# Fitting an antibody to T/G mismatch-specific endonuclease

How should a binder approach a surface rich in arginine and lysine? Their charged tips invite salt bridges, while their hydrocarbon stems offer room for packing. This site on T/G mismatch-specific endonuclease from Pseudomonadota poses that choice across helices and loops.

Target sequence: MAAIRSRDTKPELIIRKGLHAQGFRFRLQGRDLPGRPDLVFPKYHALLWVHGCFWHGHSCPLFHWPKSREDFWRAKIGRNQERDAATWAAARAAGWRCGVIWECALKGRGRLSPGHDIDSLACWLSSDAVEFCIEGQWIDNAAYPPA

Starting antibody Fv: VH: EVQLVESGGGLIQPGGSLRLSCVVSGFTISKNDVSWIRQAPGKGLEWVSVIYDRGNIDYADSVKGRFTISRDSSQNTLYLQMNSLRAEDTAVYYCARDDTKQPAWGQGTLVTVSS VL: DIQMTQSPSPLSASVGDRVTITCQASQDIDKKLNWYQQKPGKAPKLLIHDASTLQAGVPSRFSGSGSGTDFTFTISSLQPEDIATYYCQQNDSDPLTFGGGTKVEIK

Computed backbone of the complex, before any changes:
């Protein structure tokens, strides 16, 4: 199982510090919102999730199906993916702008250049665009981003 | 010169309603984040509500569902409609420009909720 | 919500004393902390923003320091006109929250 080491900088902290440096404010948890987003931006009417690539089954090189207990893990990650989709749909139906930043955009070989993730997020927040998704980029024939 | 002037405070019975006004000069209300902040007698400061320059609104949990913030850009005025008032709503209510470097505050208006 | 714990409260000191007020945030707020002064019957006045940056016209005897969760506000030499209640306020995350205040009195 490819897990994030406990001493690594958590993706959420990277995003928080970057947004603070650009002067944004947010709430850290939406207790009363669909799916309890990681960040809430009331000023921009926007929600953000920071997804770990393993736990949410992202189609990127950071995700590998565990070699043991395959049926268990496929069921568990499949339920997470279904929950992610339902959560997104519920938030959108409630009128929220919705964004996701995948772990692979922030860490690892496919991570985007320094500050690019934060600049893209800030641009989206300040825009009228309803949805936002940013993922890592891979050059050496990984199946990412999908066609 | 930036000025914010609150009015509409007074004595009201529990369950009653009151509407506060804040007339702003020296900046355009619709181009700024503007807030209500209150201070119970002898107590600290508590944020109540904000209307952002984009028009989005947020409330403290203690007032959500009972208070409504609004603005009138043509009169450069911020409002707070307070319904279902409780004794714990007794406070001086300030309106403020919510700016991290150049906040501006009014002098406040007293709301007393008492039997 | 981010809780701000402020101490001491109250505080008595003599003219010329060094006064120190501390503020602790319930989570990391970086340097997103303000210090306000409120005199009796008046609205709060911002003295310091971003933990350590003095507002224009604020006397140099006022200072602030800290980051993360622990912050300090200092009056290097207390003057009679400094009698007031001092509040810390975080602006890292909504809702914006204030410390409980420190009433500074001359003994």
């Amino acid at each position: 199982m490819a897990a994030i080491r406990s001493r690594d900088t958590k993706p959420e902290l990277i995003i928080r510090k970057g947004l603070h440096a650009q002067g944004f404010r947010f709430r850290l948890q939406g207790r009363d919102l669909p799916g309890r987003p990681d960040l809430v931006f009331p000023k921009y009417h926007a929600l953000l999730w920071v997804h770990g690539c393993f736990w949410h089954g992202h189609s990127c090189p950071l995700f590998h199906w565990p070699k043991s207990r395959e049926d268990f893990w496929r069921a568990k990650i499949g339920r997470n993916q279904e929950r992610d989709a339902a959560t997104w749909a519920a938030a959108r139906a409630a009128g929220w702008r919705c964004g996701v930043i995948w772990e692979c955009a922030l860490k690892g070989r496919g991570r985007l250049s320094p500050g690019h993730d934060i600049d893209s997020l800030a641009c989206w927040l300040s825009s009228d665009a309803v949805e936002f998704c940013i993922e890592g980029q891979w050059i050496d024939n990984a199946a990412y981003p999908p066609a | 010169e930036v000025q914010l002037v609150e009015s509409g405070g007074g004595l009201i019975q529990p369950g009653g309603s009151l509407r506060l006004s804040c007339v702003v000069s020296g900046f355009t209300i619709s181009k700024n984040d503007v807030s209500w902040i209150r201070q119970a007698p002898g107590k600290g400061l508590e944020w109540v509500s904000v209307i952002y320059d984009r028009g989005n609104i947020d409330y403290a949990d203690s007032v959500k569902g009972r208070f409504t913030i609004s603005r009138d850009s043509s009169q450069n005025t911020l409002y707070l409609q307070m319904n279902s008032l409780r004794a714990e709503d007794t406070a001086v209510y300030y309106c403020a420009r919510d700016d991290t470097k150049q906040p501006a505050w009014g002098q406040g208006t007293l709301v007393t909720v008492s039997s | 919500d981010i809780q701000m714990t402020q101490s001491p409260s109250p505080l008595s000191a003599s003219v010329g004393d060094r006064v120190t007020i501390t503020c602790q945030a319930s989570q990391d707020i970086d340097k997103k902390l303000n210090w306000y002064q409120q005199k009796p019957g008046k609205a709060p006045k911002l003295l310091i923003h971003d933990a350590s940056t003095l507002q224009a016209g604020v006397p140099s005897r006022f200072s602030g320091s800290g980051s993360g969760t622990d912050f300090t506000f200092t009056i290097s030499s207390l003057q009679p006109e400094d009698i007031a209640t001092y509040y810390c306020q975080q602006n890292d995350s909504d809702p914006l929250t204030f410390g409980g205040g420190t009433k500074v009195e001359i003994k």

None of these antibodies has been made or assayed; all structures and binding effects are computed.

Antibody residues are marked HC (heavy chain) or LC (light chain), and unmarked residues are the target's. Numbering is sequential along each chain. Each step modifies the working design, the best so far.

## Step 1: HC Y52F, HC I57T, LC D94Y

Problem: What follows when CDR-H2 takes two modest replacements and a CDR-L3 acid turns aromatic?

Solution: Together they are predicted to stabilize the complex, and all are kept. LC Tyr94 trades aspartate's salt bridge to Arg25 for a hydrogen bond and packing, and also reaches Pro42. Its backbone bonds to Leu28 as well as Phe26. HC Phe52 rests against Pro42 and Lys43 as tyrosine did, and HC position 57 makes no lasting contact either way. The new LC ring plausibly helps, but its effect is not isolated.

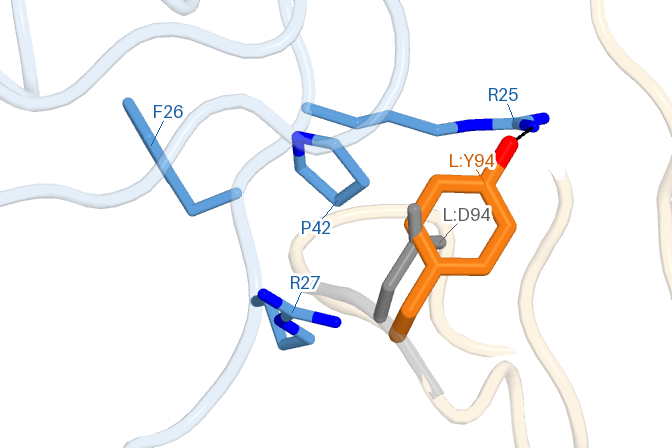
LC D94Y, with the old side chain gray, the new one orange, and target Arg25, Phe26, Arg27 and Pro42 blue. Each close-up shows one of several predicted models, with close polar atoms joined by dashes; the discussion ignores those that don't recur across predictions.

## Step 2: LC L96Y

Problem: How does another tyrosine fare in CDR-L3?

Solution: It is predicted to destabilize the complex, so leucine stays. LC Leu96 lies against Arg25, whereas tyrosine hydrogen-bonds to it, and LC Tyr94 loses its own bond to that arginine. The two tyrosines may compete for one partner.

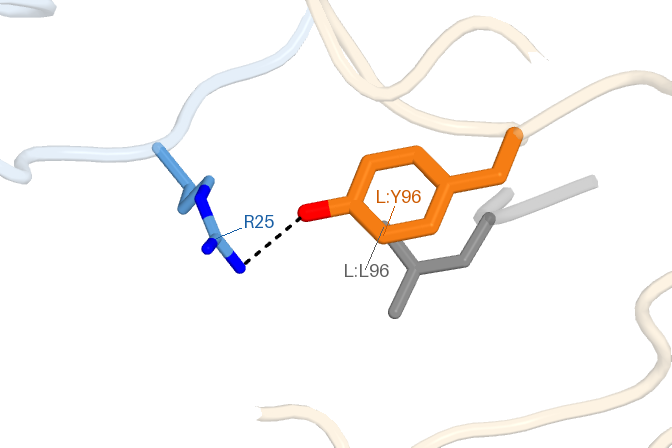
LC L96Y beside target Arg25.

## Step 3: HC D33W, HC R54Q, LC Y94D

Problem: What if two HC charges go and the LC aspartate returns?

Solution: The model predicts a destabilized complex, and the set is dropped. HC Trp33 touches Arg25 and Lys43 but forfeits the Lys43 salt bridge. HC Gln54 meets Lys43, losing arginine's contacts with Tyr44 and the Leu125 and Ser127 backbones. LC Asp94 regains its Arg25 bridge but leaves Pro42. Any of these losses could matter.

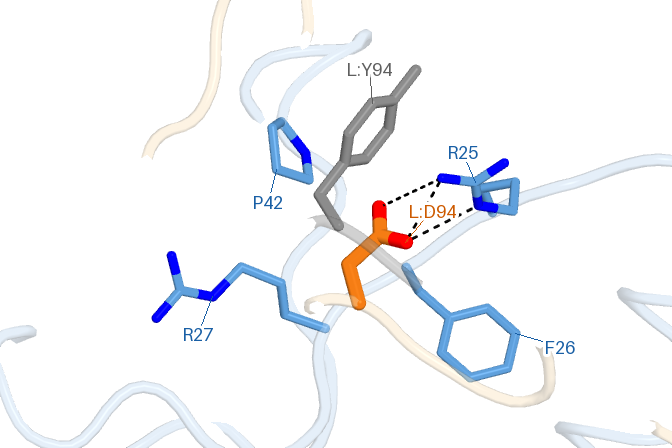
LC Y94D with target Arg25, Phe26, Arg27 and Pro42.

## Step 4: LC S93A

Problem: Does this CDR-L3 hydroxyl matter?

Solution: Predicted stability is essentially unchanged, and serine remains. It leans on Leu28, while alanine only grazes Phe26. Nearby, a salt bridge to Arg16 disappears and one to Lys17 appears, perhaps offsetting each other.

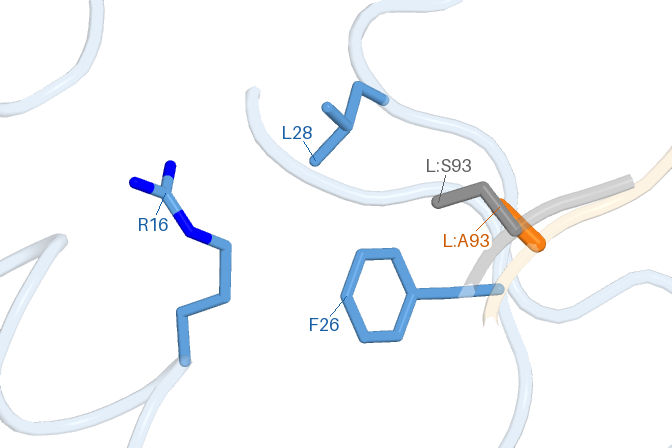
LC S93A with target Arg16, Phe26 and Leu28.

## Step 5: LC D92Y

Problem: Is an acid or a ring preferable one position earlier?

Solution: The ring is predicted to stabilize the complex and joins the working design. Aspartate offered a salt bridge to Arg16 and hydrogen bonds to His20 and the Phe26 backbone. LC Tyr92 instead spreads across Arg16, His20 and Leu28, with its backbone bonding to His20. Covering both helix and loop apparently outweighs the lost polar contacts.

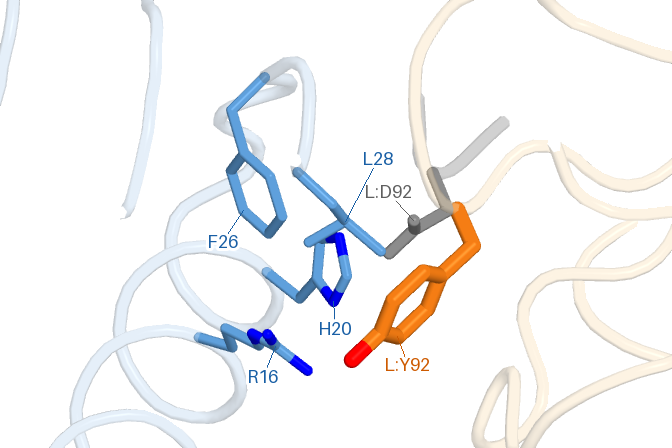
LC D92Y with target Arg16, His20, Phe26 and Leu28.

## Step 6: LC K32E

Problem: What does reversing a CDR-L1 charge do?

Solution: Strong destabilization is predicted, so lysine is retained. LC Lys32 contacts His20 and Arg25, despite sharing the arginine's charge. Glutamate touches and hydrogen-bonds to His20 but forms no bridge to Arg25. Meanwhile LC Asp30 loses its Lys17 salt bridge and LC Tyr92 its His20 bond, suggesting that the added acid unsettles its neighbors.

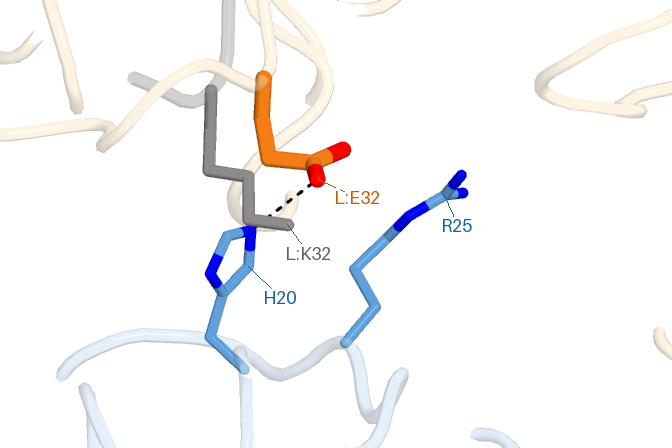
LC K32E with target His20 and Arg25.

## Step 7: HC D33P, LC S93N, LC Y94E

Problem: How does proline in CDR-H1 combine with an amide and an acid in CDR-L3?

Solution: The trio is predicted to destabilize the complex and is discarded. HC Pro33 scarcely reaches Lys43, aspartate's salt-bridge partner. LC Asn93 exchanges packing against Phe26 and Leu28 for a His20 hydrogen bond. LC Glu94 pairs with Arg25 but covers less of the loop than tyrosine. The new polar contacts seem insufficient compensation.

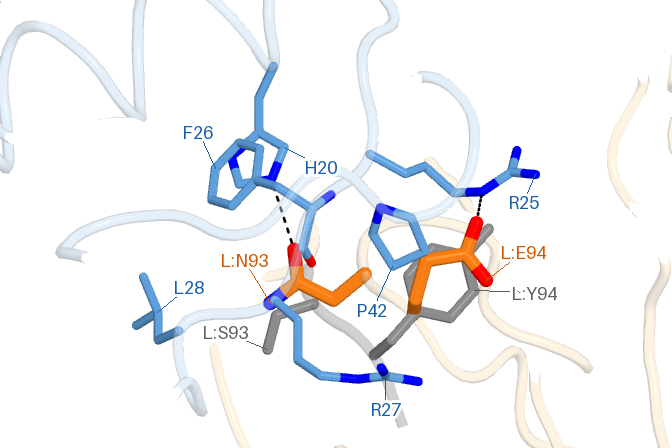
LC Y94E and LC S93N with target His20, Arg25, Phe26, Arg27, Leu28 and Pro42.

## Step 8: HC R54F, HC D58L, LC Y94F

Problem: What happens when three side chains become nonpolar?

Solution: They are expected to destabilize the complex, and none is adopted. HC Phe54 preserves packing against Lys43 and Tyr44 and removes a like charge near Arg97. However, HC Leu58 touches Arg27 without aspartate's salt bridge, and LC Phe94 no longer reaches Pro42. Those losses may exceed any relief of repulsion.

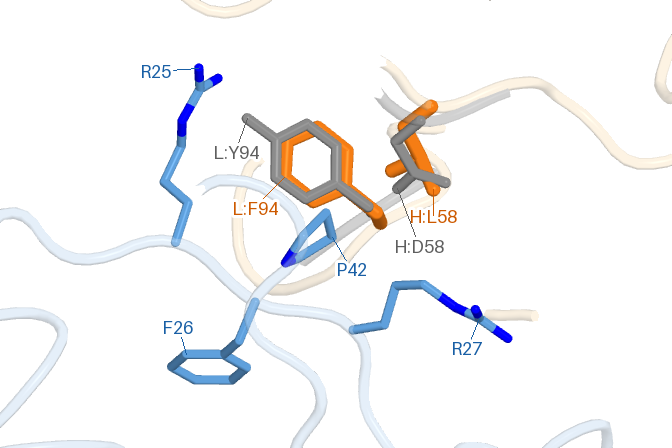
LC Y94F and HC D58L with target Arg25, Phe26, Arg27 and Pro42.

## Step 9: HC Y59W

Problem: Does a larger CDR-H2 ring make a difference?

Solution: The modelled complex is about as stable as before, so tyrosine stays. Both residues bond to Arg27 through their own backbone. Tryptophan adds contact with Arg31, apparently worth little.

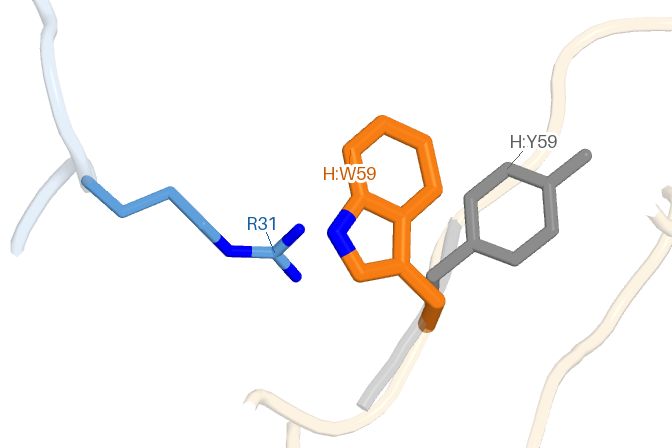
HC Y59W beside target Arg31.

## Step 10: LC D30Q

Problem: How does a neutral amide compare with this CDR-L1 acid?

Solution: Glutamine is predicted to destabilize the complex and is set aside. It still touches Lys17 on the target helix but cannot reproduce aspartate's salt bridge, so charge probably matters here.

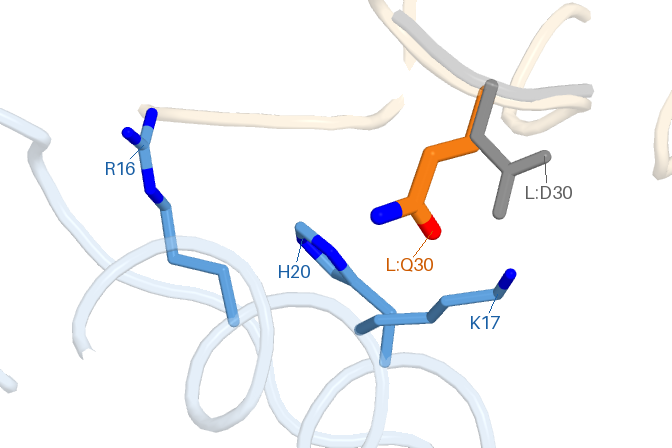
LC D30Q with target Arg16, Lys17 and His20.

## Step 11: HC D33Y

Problem: What does exchanging aspartate for tyrosine do in CDR-H1?

Solution: It is predicted to destabilize the complex greatly, and aspartate remains. The variant cannot be placed reliably, leaving its contacts unknown. Losing the Lys43 salt bridge is a likely cause, consistent with the sets containing tryptophan or proline here.

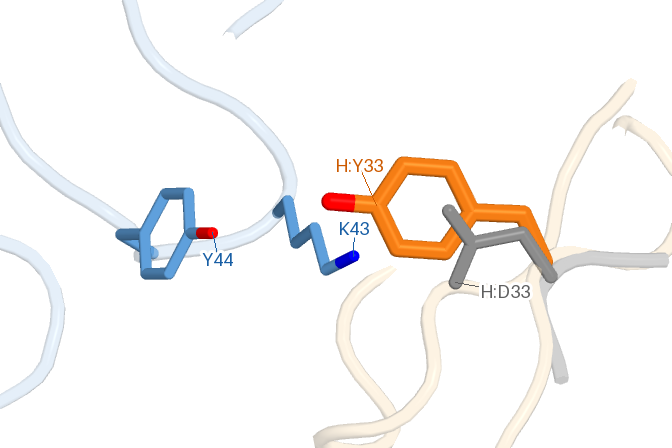
HC D33Y overlaid on the working design's pose, with target Lys43 and Tyr44.

## Step 12: HC D58Q, HC Y59D, LC Y94H

Problem: What if a CDR-H2 acid moves one place along while CDR-L3 takes a histidine?

Solution: The prediction is a sharply destabilized complex, so the working design stands. HC Gln58 loses the Arg27 salt bridge, HC Asp59 loses the backbone bond to it, and LC His94 retains only Arg25. The antibody shifts, perhaps because both chains loosen their hold on the same loop.

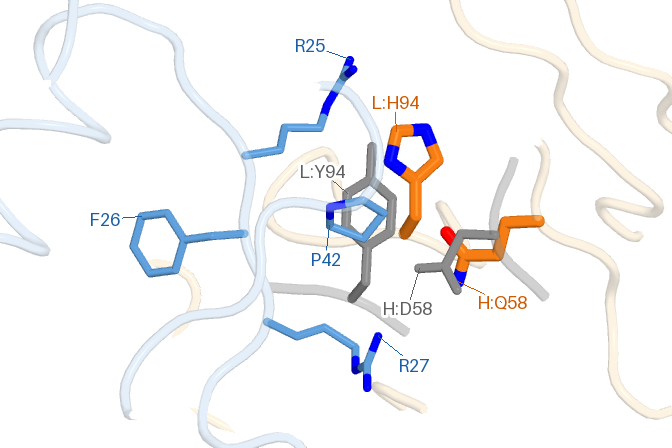
LC Y94H and HC D58Q with target Arg25, Phe26, Arg27 and Pro42.

## Step 13: LC K32L

Problem: How does leucine fare in place of this CDR-L1 lysine?

Solution: Leucine is predicted to stabilize the complex and is carried forward. It maintains packing against His20 without putting a positive charge beside Arg25. Glutamate also removed that charge, so the benefit probably depends on doing so with a neutral, nonpolar side chain.

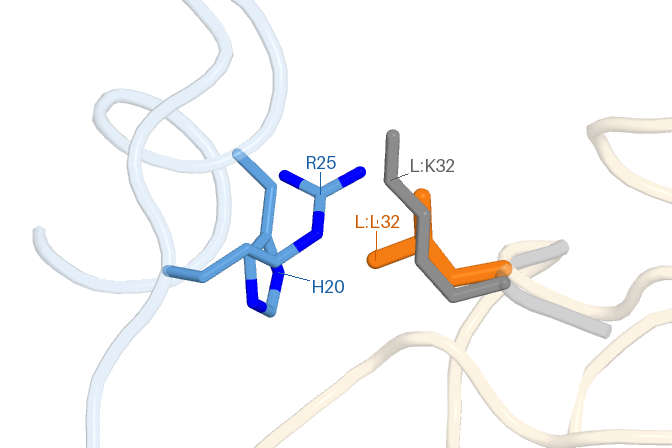
LC K32L with target His20 and Arg25.

## Step 14: HC D53N, HC T57A, LC L32M

Problem: What results from three fairly conservative replacements in CDR-H2 and CDR-L1?

Solution: They are predicted to destabilize the complex severely and are not kept. HC Asp53 forms a salt bridge with Lys43, which asparagine merely brushes. HC Ala57 loses threonine's faint contact with Pro42, while LC Met32 meets His20 as leucine does. The lost bridge is the leading suspect, though it is not tested alone.

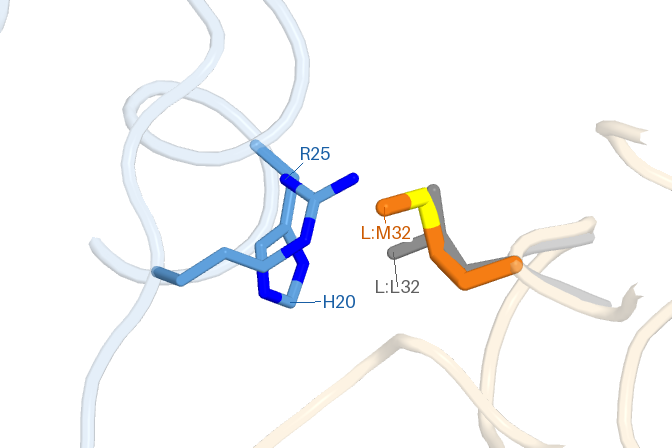
LC L32M with target His20 and Arg25.

## The final design

The best design is that of step 13, combining HC Y52F and I57T with LC K32L, D92Y and D94Y. Its interface is modelled with confidence, and its complex is predicted to be far more stable than the starting one.

Final sequences: VH: EVQLVESGGGLIQPGGSLRLSCVVSGFTISKNDVSWIRQAPGKGLEWVSVIFDRGNTDYADSVKGRFTISRDSSQNTLYLQMNSLRAEDTAVYYCARDDTKQPAWGQGTLVTVSS VL: DIQMTQSPSPLSASVGDRVTITCQASQDIDKLLNWYQQKPGKAPKLLIHDASTLQAGVPSRFSGSGSGTDFTFTISSLQPEDIATYYCQQNYSYPLTFGGGTKVEIK

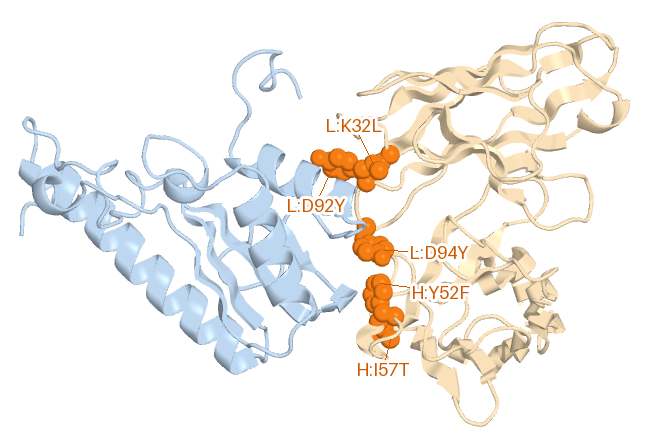
The final complex, with the target pale blue, the antibody pale orange and the replaced side chains as orange spheres.

## What this target wants

The predictions favor tyrosines where a ring can span several target residues: LC Tyr92 over Arg16, His20 and Leu28, and LC Tyr94 over Arg25 to Arg27 and Pro42. They also favor nonpolar LC Leu32 against His20, and leucine over tyrosine at LC position 96.

Elsewhere they favor acids: HC Asp33 and HC Asp53 for Lys43, HC Asp58 for Arg27, and LC Asp30 for Lys17. The evidence for HC Asp53, HC Asp58 and LC Tyr94 comes only from combined replacements.

The predictions argue against breaking these salt bridges or placing either charge at LC position 32. Even on a positively charged surface, the choice between an acid and a ring has to be made position by position.